# Nanobody substitutions against 4-hydroxy-3-methylbut-2-en-1-yl diphosphate synthase

The target is *Streptomyces* 4-hydroxy-3-methylbut-2-en-1-yl diphosphate synthase, possibly a single domain of it: MDVYKLAEEVTAGLTGMEVPLRVAVMGCVVNGPGEAREADLGVASGNGKGQIFVKGEVIKTVPESKIVETLIEEAMKLAEQMEADGVASGEPATGTPTVTVS

The starting nanobody, numbered sequentially rather than by an antibody scheme, is: QVQLQESGGGLVQAGGSLRLSCAASGHTISVKIMGWFRQAPGKEREFVGAIRLYGDKTSYADSVKDRFTISRDNAKNTVYLEMNNLKPEDTAVYYCAASQSPRRVGRFEENINYWGQGTQVTVSS

Folding the sequences together gives this model.
Amino acid sequence: MDVYKLAEEVTAGLTGMEVPLRVAVMGCVVNGPGEAREADLGVASGNGKGQIFVKGEVIKTVPESKIVETLIEEAMKLAEQMEADGVASGEPATGTPTVTVS
Amino acid sequence: QVQLQESGGGLVQAGGSLRLSCAASGHTISVKIMGWFRQAPGKEREFVGAIRLYGDKTSYADSVKDRFTISRDNAKNTVYLEMNNLKPEDTAVYYCAASQSPRRVGRFEENINYWGQGTQVTVSS
């Protein structure tokens, strides 16, 4: 899988979101858990599959064709949580998603 | 840029059924929520229902709950409004709407980025 094309599609899907999510798109799983801990959400892509991780933990493995959809769905869940946390604390999160490639 | 095109409106007898479609084109990957509003003559536009395009959660106005169903195709480019047991008070222009922002999913009507042109539904007695 072309990791740069994947990152472009993820970035396109995140357009319009107003939350400061850090999203990591990785082309292999070597040392992936280490970098996964610094991102809110991400995928390690390899062998026609993607390992989806949230807050540093792999939550599922999906076929390559489901990677973008799954990341956007998980991003929406995280955005809802961040909004709820912001209301509870009185300091709502601001910003837009960032996507990194490695 | 996203364009929305409604279809399927028309004249139907009370108690009948009708299915509206809303086709989205353009930068549709960024659309997270689609839904329907309606406006009867002399009234304010009101929310009818919405569907999340990722996760498939639906919500409906109380006035149409149990009679209307929102669904979508597998490509997430077309959303349907299936209207059953139609009543004269359902007569309105029905608008498709789309949102790119999930921050206020339960507040869809405050987060509309794109509107369709509307399709007329007329329910005769």

All structures and binding effects here are computed predictions, not experimental measurements.

1. What follows from isoleucine in place of Pro102 and proline in place of Arg104, in the nanobody's CDR3? A predicted loss. Ile102 keeps proline's contacts with target Met17 and Met76, and Pro104 rests against target Glu83, which arginine only grazed. These contacts do not explain the result.

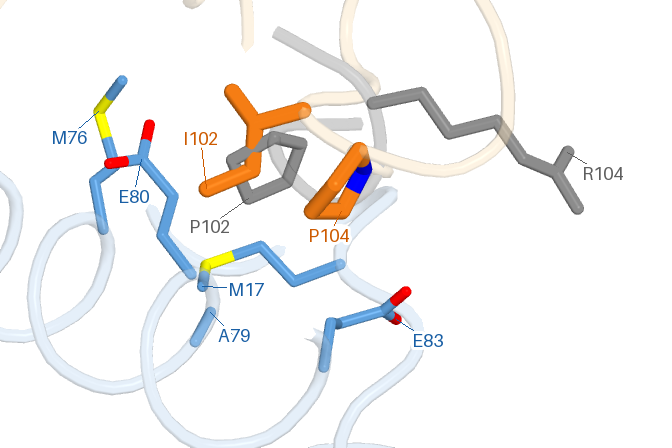
Ile102 and Pro104 near target Met17, Met76 and Glu83, with old side chains gray, new ones orange and target residues blue. Dashes in these pictures mark polar contacts in a single prediction; the description keeps to bonds found in a majority of the models.

2. What about isoleucine in place of Arg104 alone? The prediction is essentially unchanged, and the parent sequence stays. A marginal contact with target Glu83 disappears, suggesting that this arginine contributes little here.

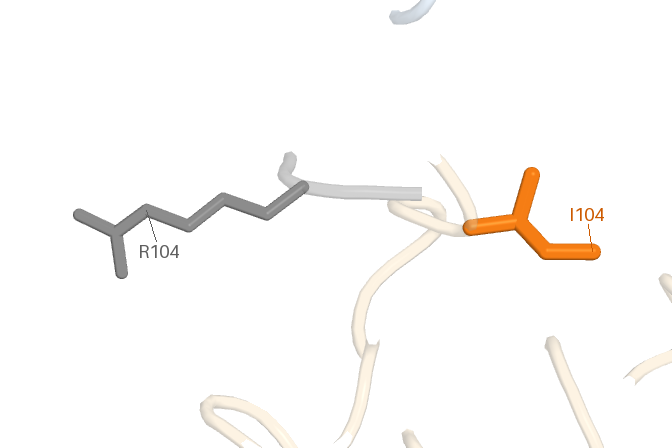
Isoleucine in place of Arg104, with the old binder overlaid on the new pose.

3. How does a variant fare with tyrosine in place of Ser30 in CDR1 and glutamate in place of Gly55 in CDR2? It shows a predicted loss. Tyr30 leaves target Thr15 to hydrogen-bond with the backbone of target Glu9. The pose shifts, and the nanobody's Lys32 loses its hydrogen bond to Thr15. Glu55 also approaches target Glu80, a like charge, so either substitution could be responsible.

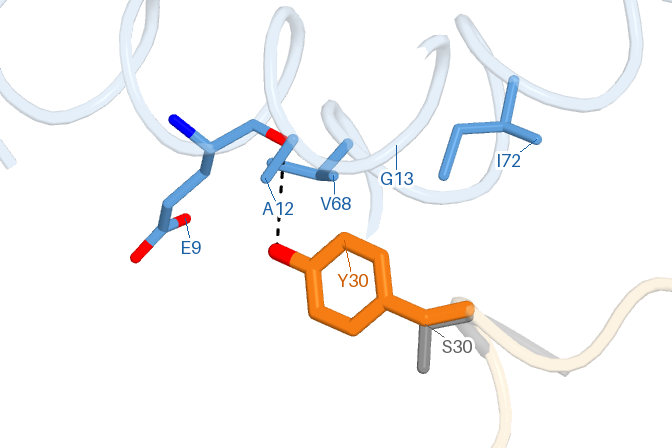
Tyrosine in place of Ser30 near target Glu9, Ala12 and Ile72, with the old binder overlaid on the new pose.

4. And threonine in place of Ser30? This gives a predicted loss. Serine sits against target Thr15, whereas threonine only brushes it and Ala12, and the nanobody's Lys32 loses contact with target Met17. Even one extra methyl group may unsettle this loop.

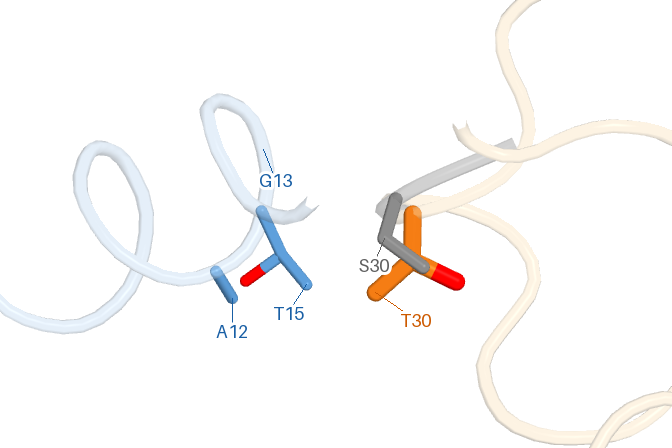
Threonine in place of Ser30, beside target Ala12, Gly13 and Thr15.

5. What does arginine in place of Gly55 do? The result is a predicted loss. Glycine lies just within reach of target Glu73, but the arginine variant has no reliable pose. Despite the acidic surroundings, this position may need glycine's small size or backbone freedom.

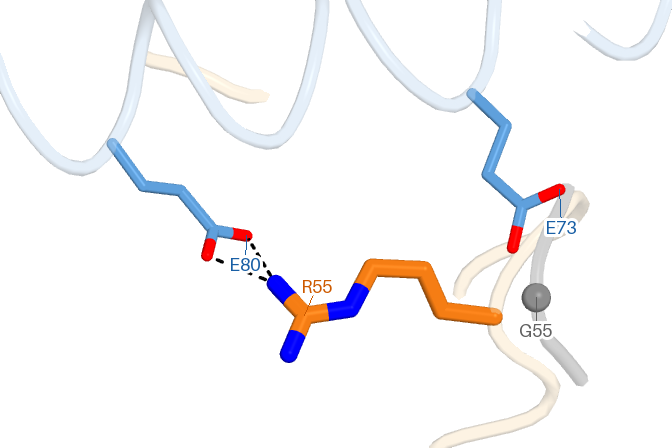
Arginine in place of Gly55, near target Glu73 and Glu80.

6. What comes of tyrosine in place of Lys32 in CDR1, with leucine in place of Arg104? A large predicted loss, with no dependable pose. Lys32 hydrogen-bonds to the backbone of target Gly13 and Thr15 while lying against Met17 and Met76. A rigid ring probably cannot do both jobs, and since position 104 tolerates isoleucine, Tyr32 is the likelier cause.

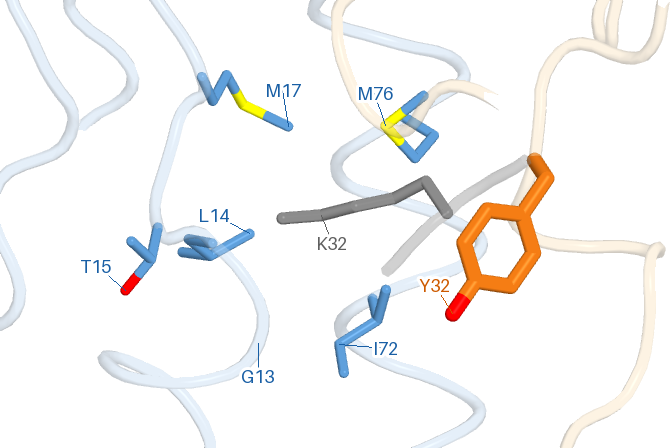
Tyrosine in place of Lys32, near target Gly13, Thr15, Met17 and Met76.

7. How does lysine in place of Arg52, in CDR2, compare? It brings a predicted gain and becomes the parent sequence. Both residues touch target Met76 and form a salt bridge with Glu80, so the contacts leave the gain unexplained. Lysine's smaller charged tip may simply fit more easily.

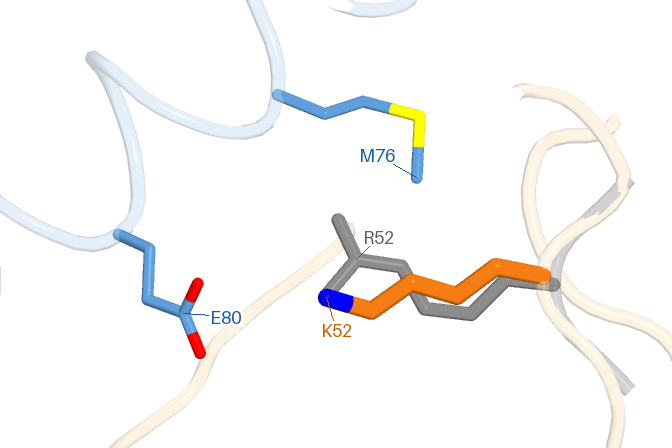
Lysine in place of Arg52, beside target Met76 and Glu80.

8. What is the effect of glutamate in place of Ser101 in CDR3? There is no clear predicted change, and it is not kept. Serine skims target Gly16 and Glu18, while glutamate hydrogen-bonds to the Glu18 backbone. Bringing two acids together may offset that bond.

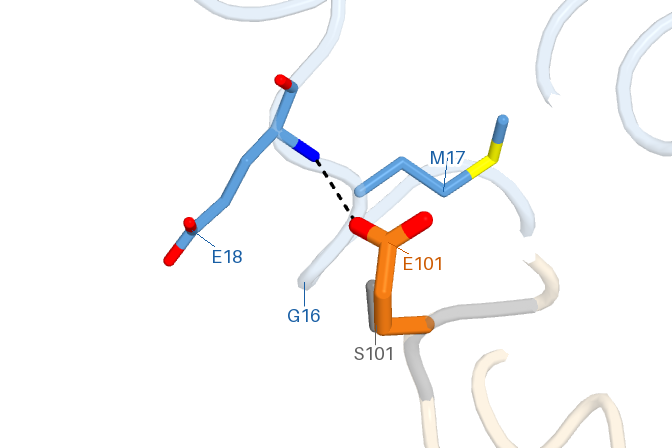
Glutamate in place of Ser101, near target Gly16, Met17 and Glu18.

9. What happens with phenylalanine in place of Tyr54 and serine in place of Gly55, both in CDR2? The predicted loss is large, and the pose becomes uncertain. Tyr54 lies along a target helix, against Glu69, Ile72, Glu73 and Met76. Its hydroxyl may suit that partly polar surface, but losing the neighboring glycine could equally be the problem.

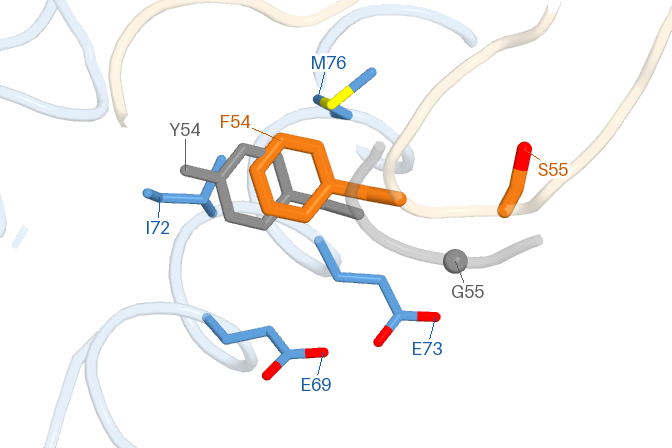
Phe54 and Ser55, near target Glu69, Ile72, Glu73 and Met76.

10. How about asparagine in place of both His27 and Ser30 in CDR1? A large predicted loss follows. The original residues rest on target Ala12 and Thr15 respectively, and the variant has no trustworthy pose. Polar amides may suit these small contacts poorly, though their separate effects are unknown.

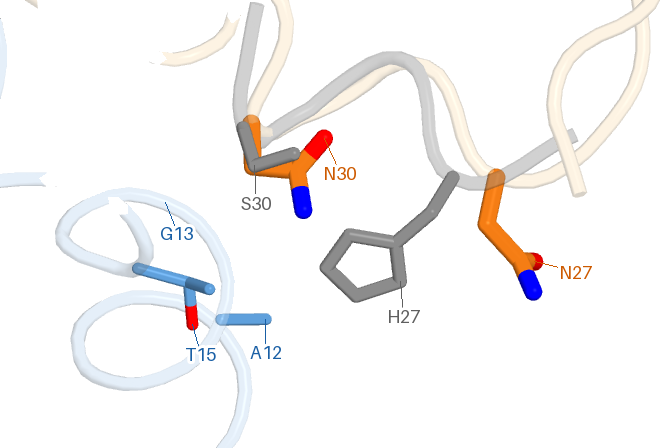
Asn27 and Asn30, near target Ala12, Gly13 and Thr15.

11. What results from alanine in place of Pro102 and tyrosine in place of Arg103 in CDR3? A large predicted gain, and both enter the parent sequence. Ala102 leaves target Met17 and only grazes Met76. Tyr103 gives up arginine's salt bridges with target Glu18 and Glu83 and settles on Ala79, while the nanobody's Arg104 and Arg107 pair with Glu83. The smaller residue may make room for the ring.

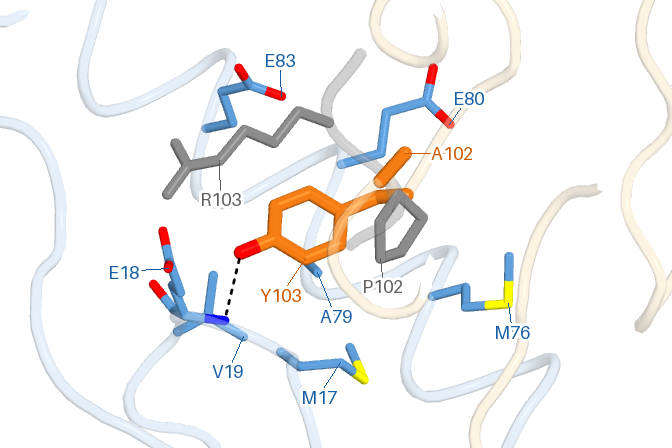
Ala102 and Tyr103, near target Met17, Met76, Ala79 and Glu83.

12. What does arginine in place of both Tyr103 and Glu109 do in CDR3? It produces a predicted loss. Position 103 moves from target Ala79 to Glu83, and position 109 has no lasting target contact either way. This points to the missing ring, without isolating it.

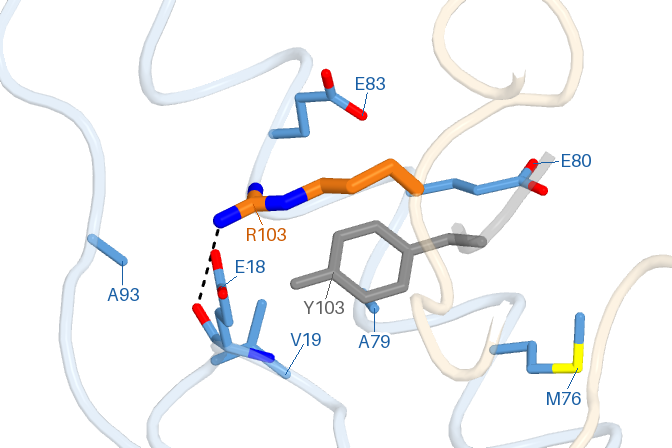
Arginine in place of Tyr103, near target Ala79 and Glu83.

13. What of arginine in place of Lys32, with glutamate in place of Gly55? This variant suffers a large predicted loss. Arg32 keeps lysine's contacts and adds a hydrogen bond to the backbone of target Leu14. Glu55 touches target Lys77 but again sits near Glu80. Repulsion or the lost glycine may be the cost, though arginine's bulk cannot be excluded.

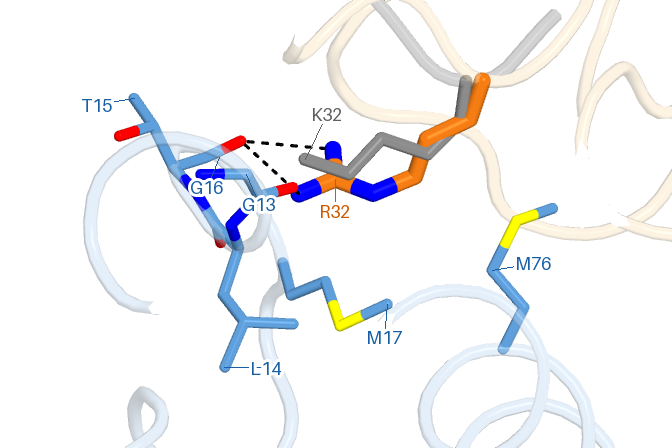
Arginine in place of Lys32, near target Gly13, Leu14 and Thr15.

14. How do leucine in place of His27 in CDR1 and glutamate in place of Lys57 in CDR2 fare? Together they give a predicted gain and join the parent sequence. Position 27 moves from target Ala12 to Thr15, while position 57 has no stable contact before or after. The nanobody's Ile29, Gln100 and Ser101 gain contacts with target Ile72, Gly16 and Glu18 respectively, although the salt bridges to Glu83 go. Improved packing is plausible, but neither substitution is tested alone.

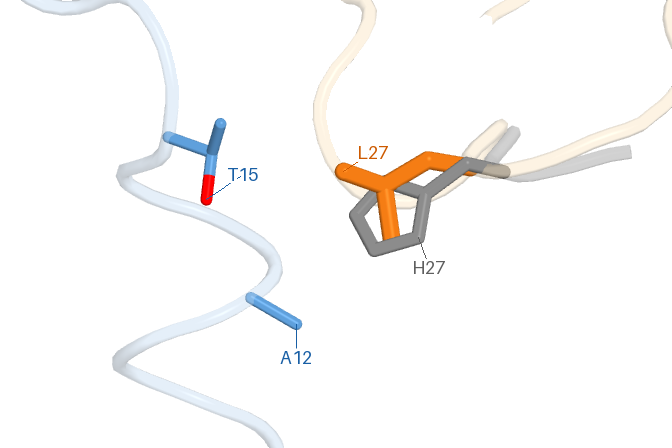
Leucine in place of His27, near target Ala12 and Thr15.

15. What follows from methionine in place of both Lys32 and Tyr54? A large predicted loss, leaving no credible pose. Methionine can neither donate lysine's hydrogen bonds to the target backbone nor match tyrosine's flat surface against the target helix. Either deficit could matter.

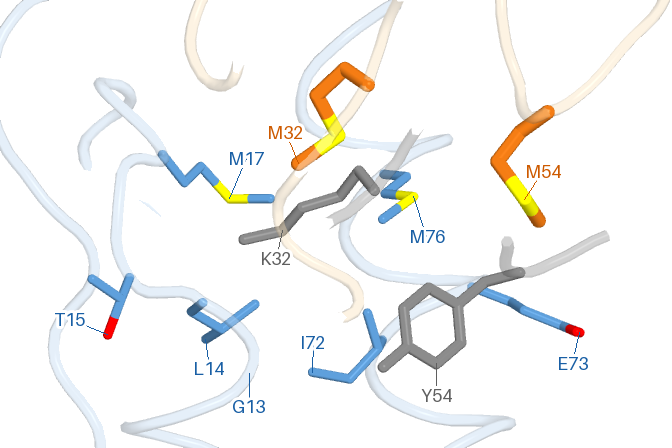
Met32 and Met54, near target Gly13, Thr15, Ile72 and Met76.

16. And serine in place of Ala102? The predicted effect is neutral, so alanine stays. Both small side chains make only glancing contact with target Met76, which leaves the hydroxyl little to add.

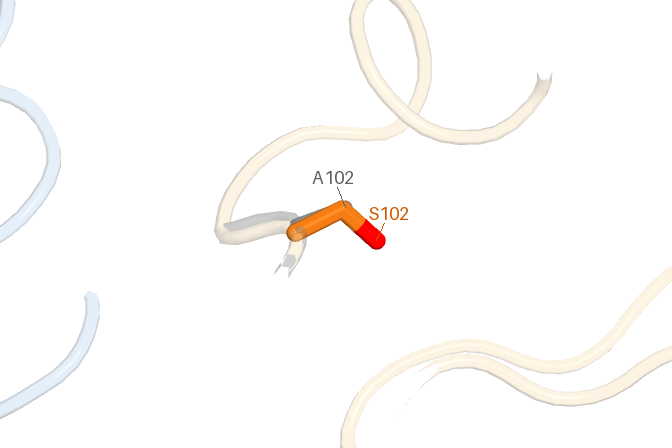
Serine in place of Ala102, with no target residue close enough to draw.

17. What comes of leucine in place of Ile29 in CDR1 and glycine in place of Ser101? The outcome is a predicted loss. Leu29 keeps target Ala12 but trades Gly13 and Ile72 for Glu9, and Gly101 loses the contact with target Glu18. The nanobody's Leu27 and Gln100 also lose contacts, so looser packing may outweigh new polar bonds to target Glu80 and Glu83.

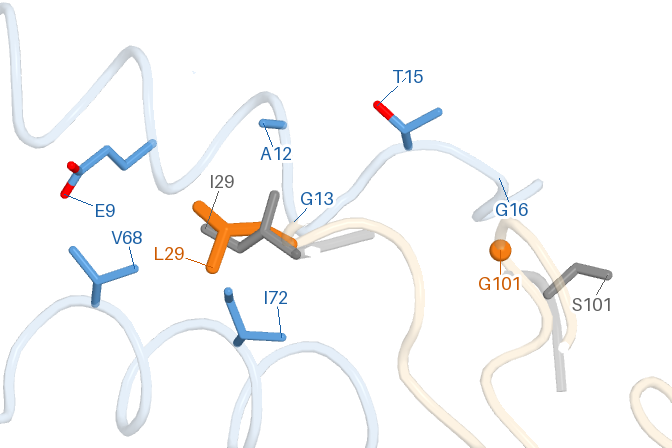
Leu29 and Gly101, near target Glu9, Ala12, Gly16 and Ile72.

18. What does arginine in place of Tyr103 do by itself? It causes a predicted loss. In this parent sequence, tyrosine covers target Met17, Met76, Ala79, Glu80 and Glu83 and hydrogen-bonds to the Glu18 backbone. Arginine keeps that bond and forms a salt bridge with Glu83 but leaves both methionines. Covering the nonpolar patch appears to matter more than pairing charges.

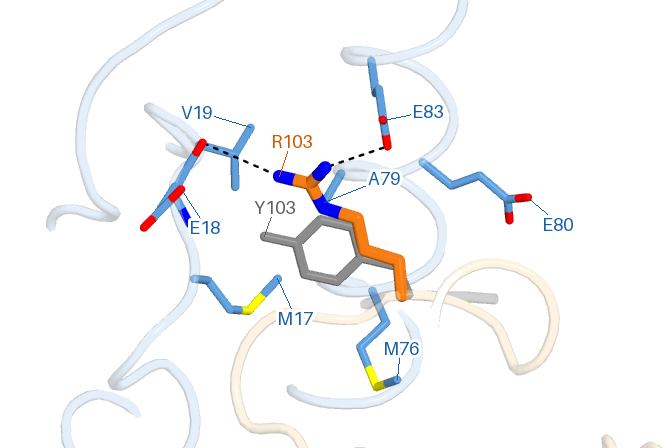
Arginine in place of Tyr103, near target Met17, Met76, Ala79 and Glu83.

The best design overall is variant 14, which carries Leu27, Lys52, Glu57, Ala102 and Tyr103 and shows a large predicted gain over the start: QVQLQESGGGLVQAGGSLRLSCAASGLTISVKIMGWFRQAPGKEREFVGAIKLYGDETSYADSVKDRFTISRDNAKNTVYLEMNNLKPEDTAVYYCAASQSAYRVGRFEENINYWGQGTQVTVSS

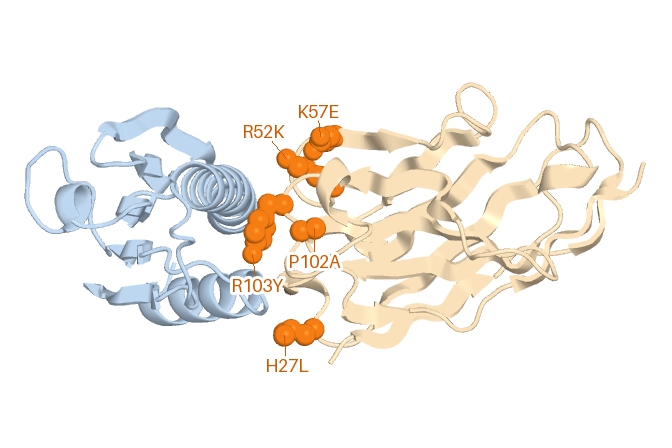
The final complex, with the target pale blue, the nanobody pale orange and the substituted side chains as orange spheres.

The predictions favor a binder that covers the target's Met17 and Met76 and hydrogen-bonds to the loop backbone nearby. In the nanobody, that means lysine at 32 to reach target Gly13 and Thr15, tyrosine at 54 along the helix, and tyrosine at 103 over the methionines, with a small neighbor at 102. Leu27, Ile29 and a small Ser30 complete the packing around target Ala12 to Thr15. Lysine is preferred to arginine at 52, although in the final model Arg104 supplies the salt bridge to target Glu80. The evidence for Leu27, Ile29, Lys32 and Tyr54 comes only from paired substitutions.

The predictions argue against enlarging the nanobody's Ser30 or Gly55, placing an acid near target Glu80, and exchanging Tyr103 for arginine. Although this target surface is rich in glutamate, the models seem to reward close fit more than added positive charge.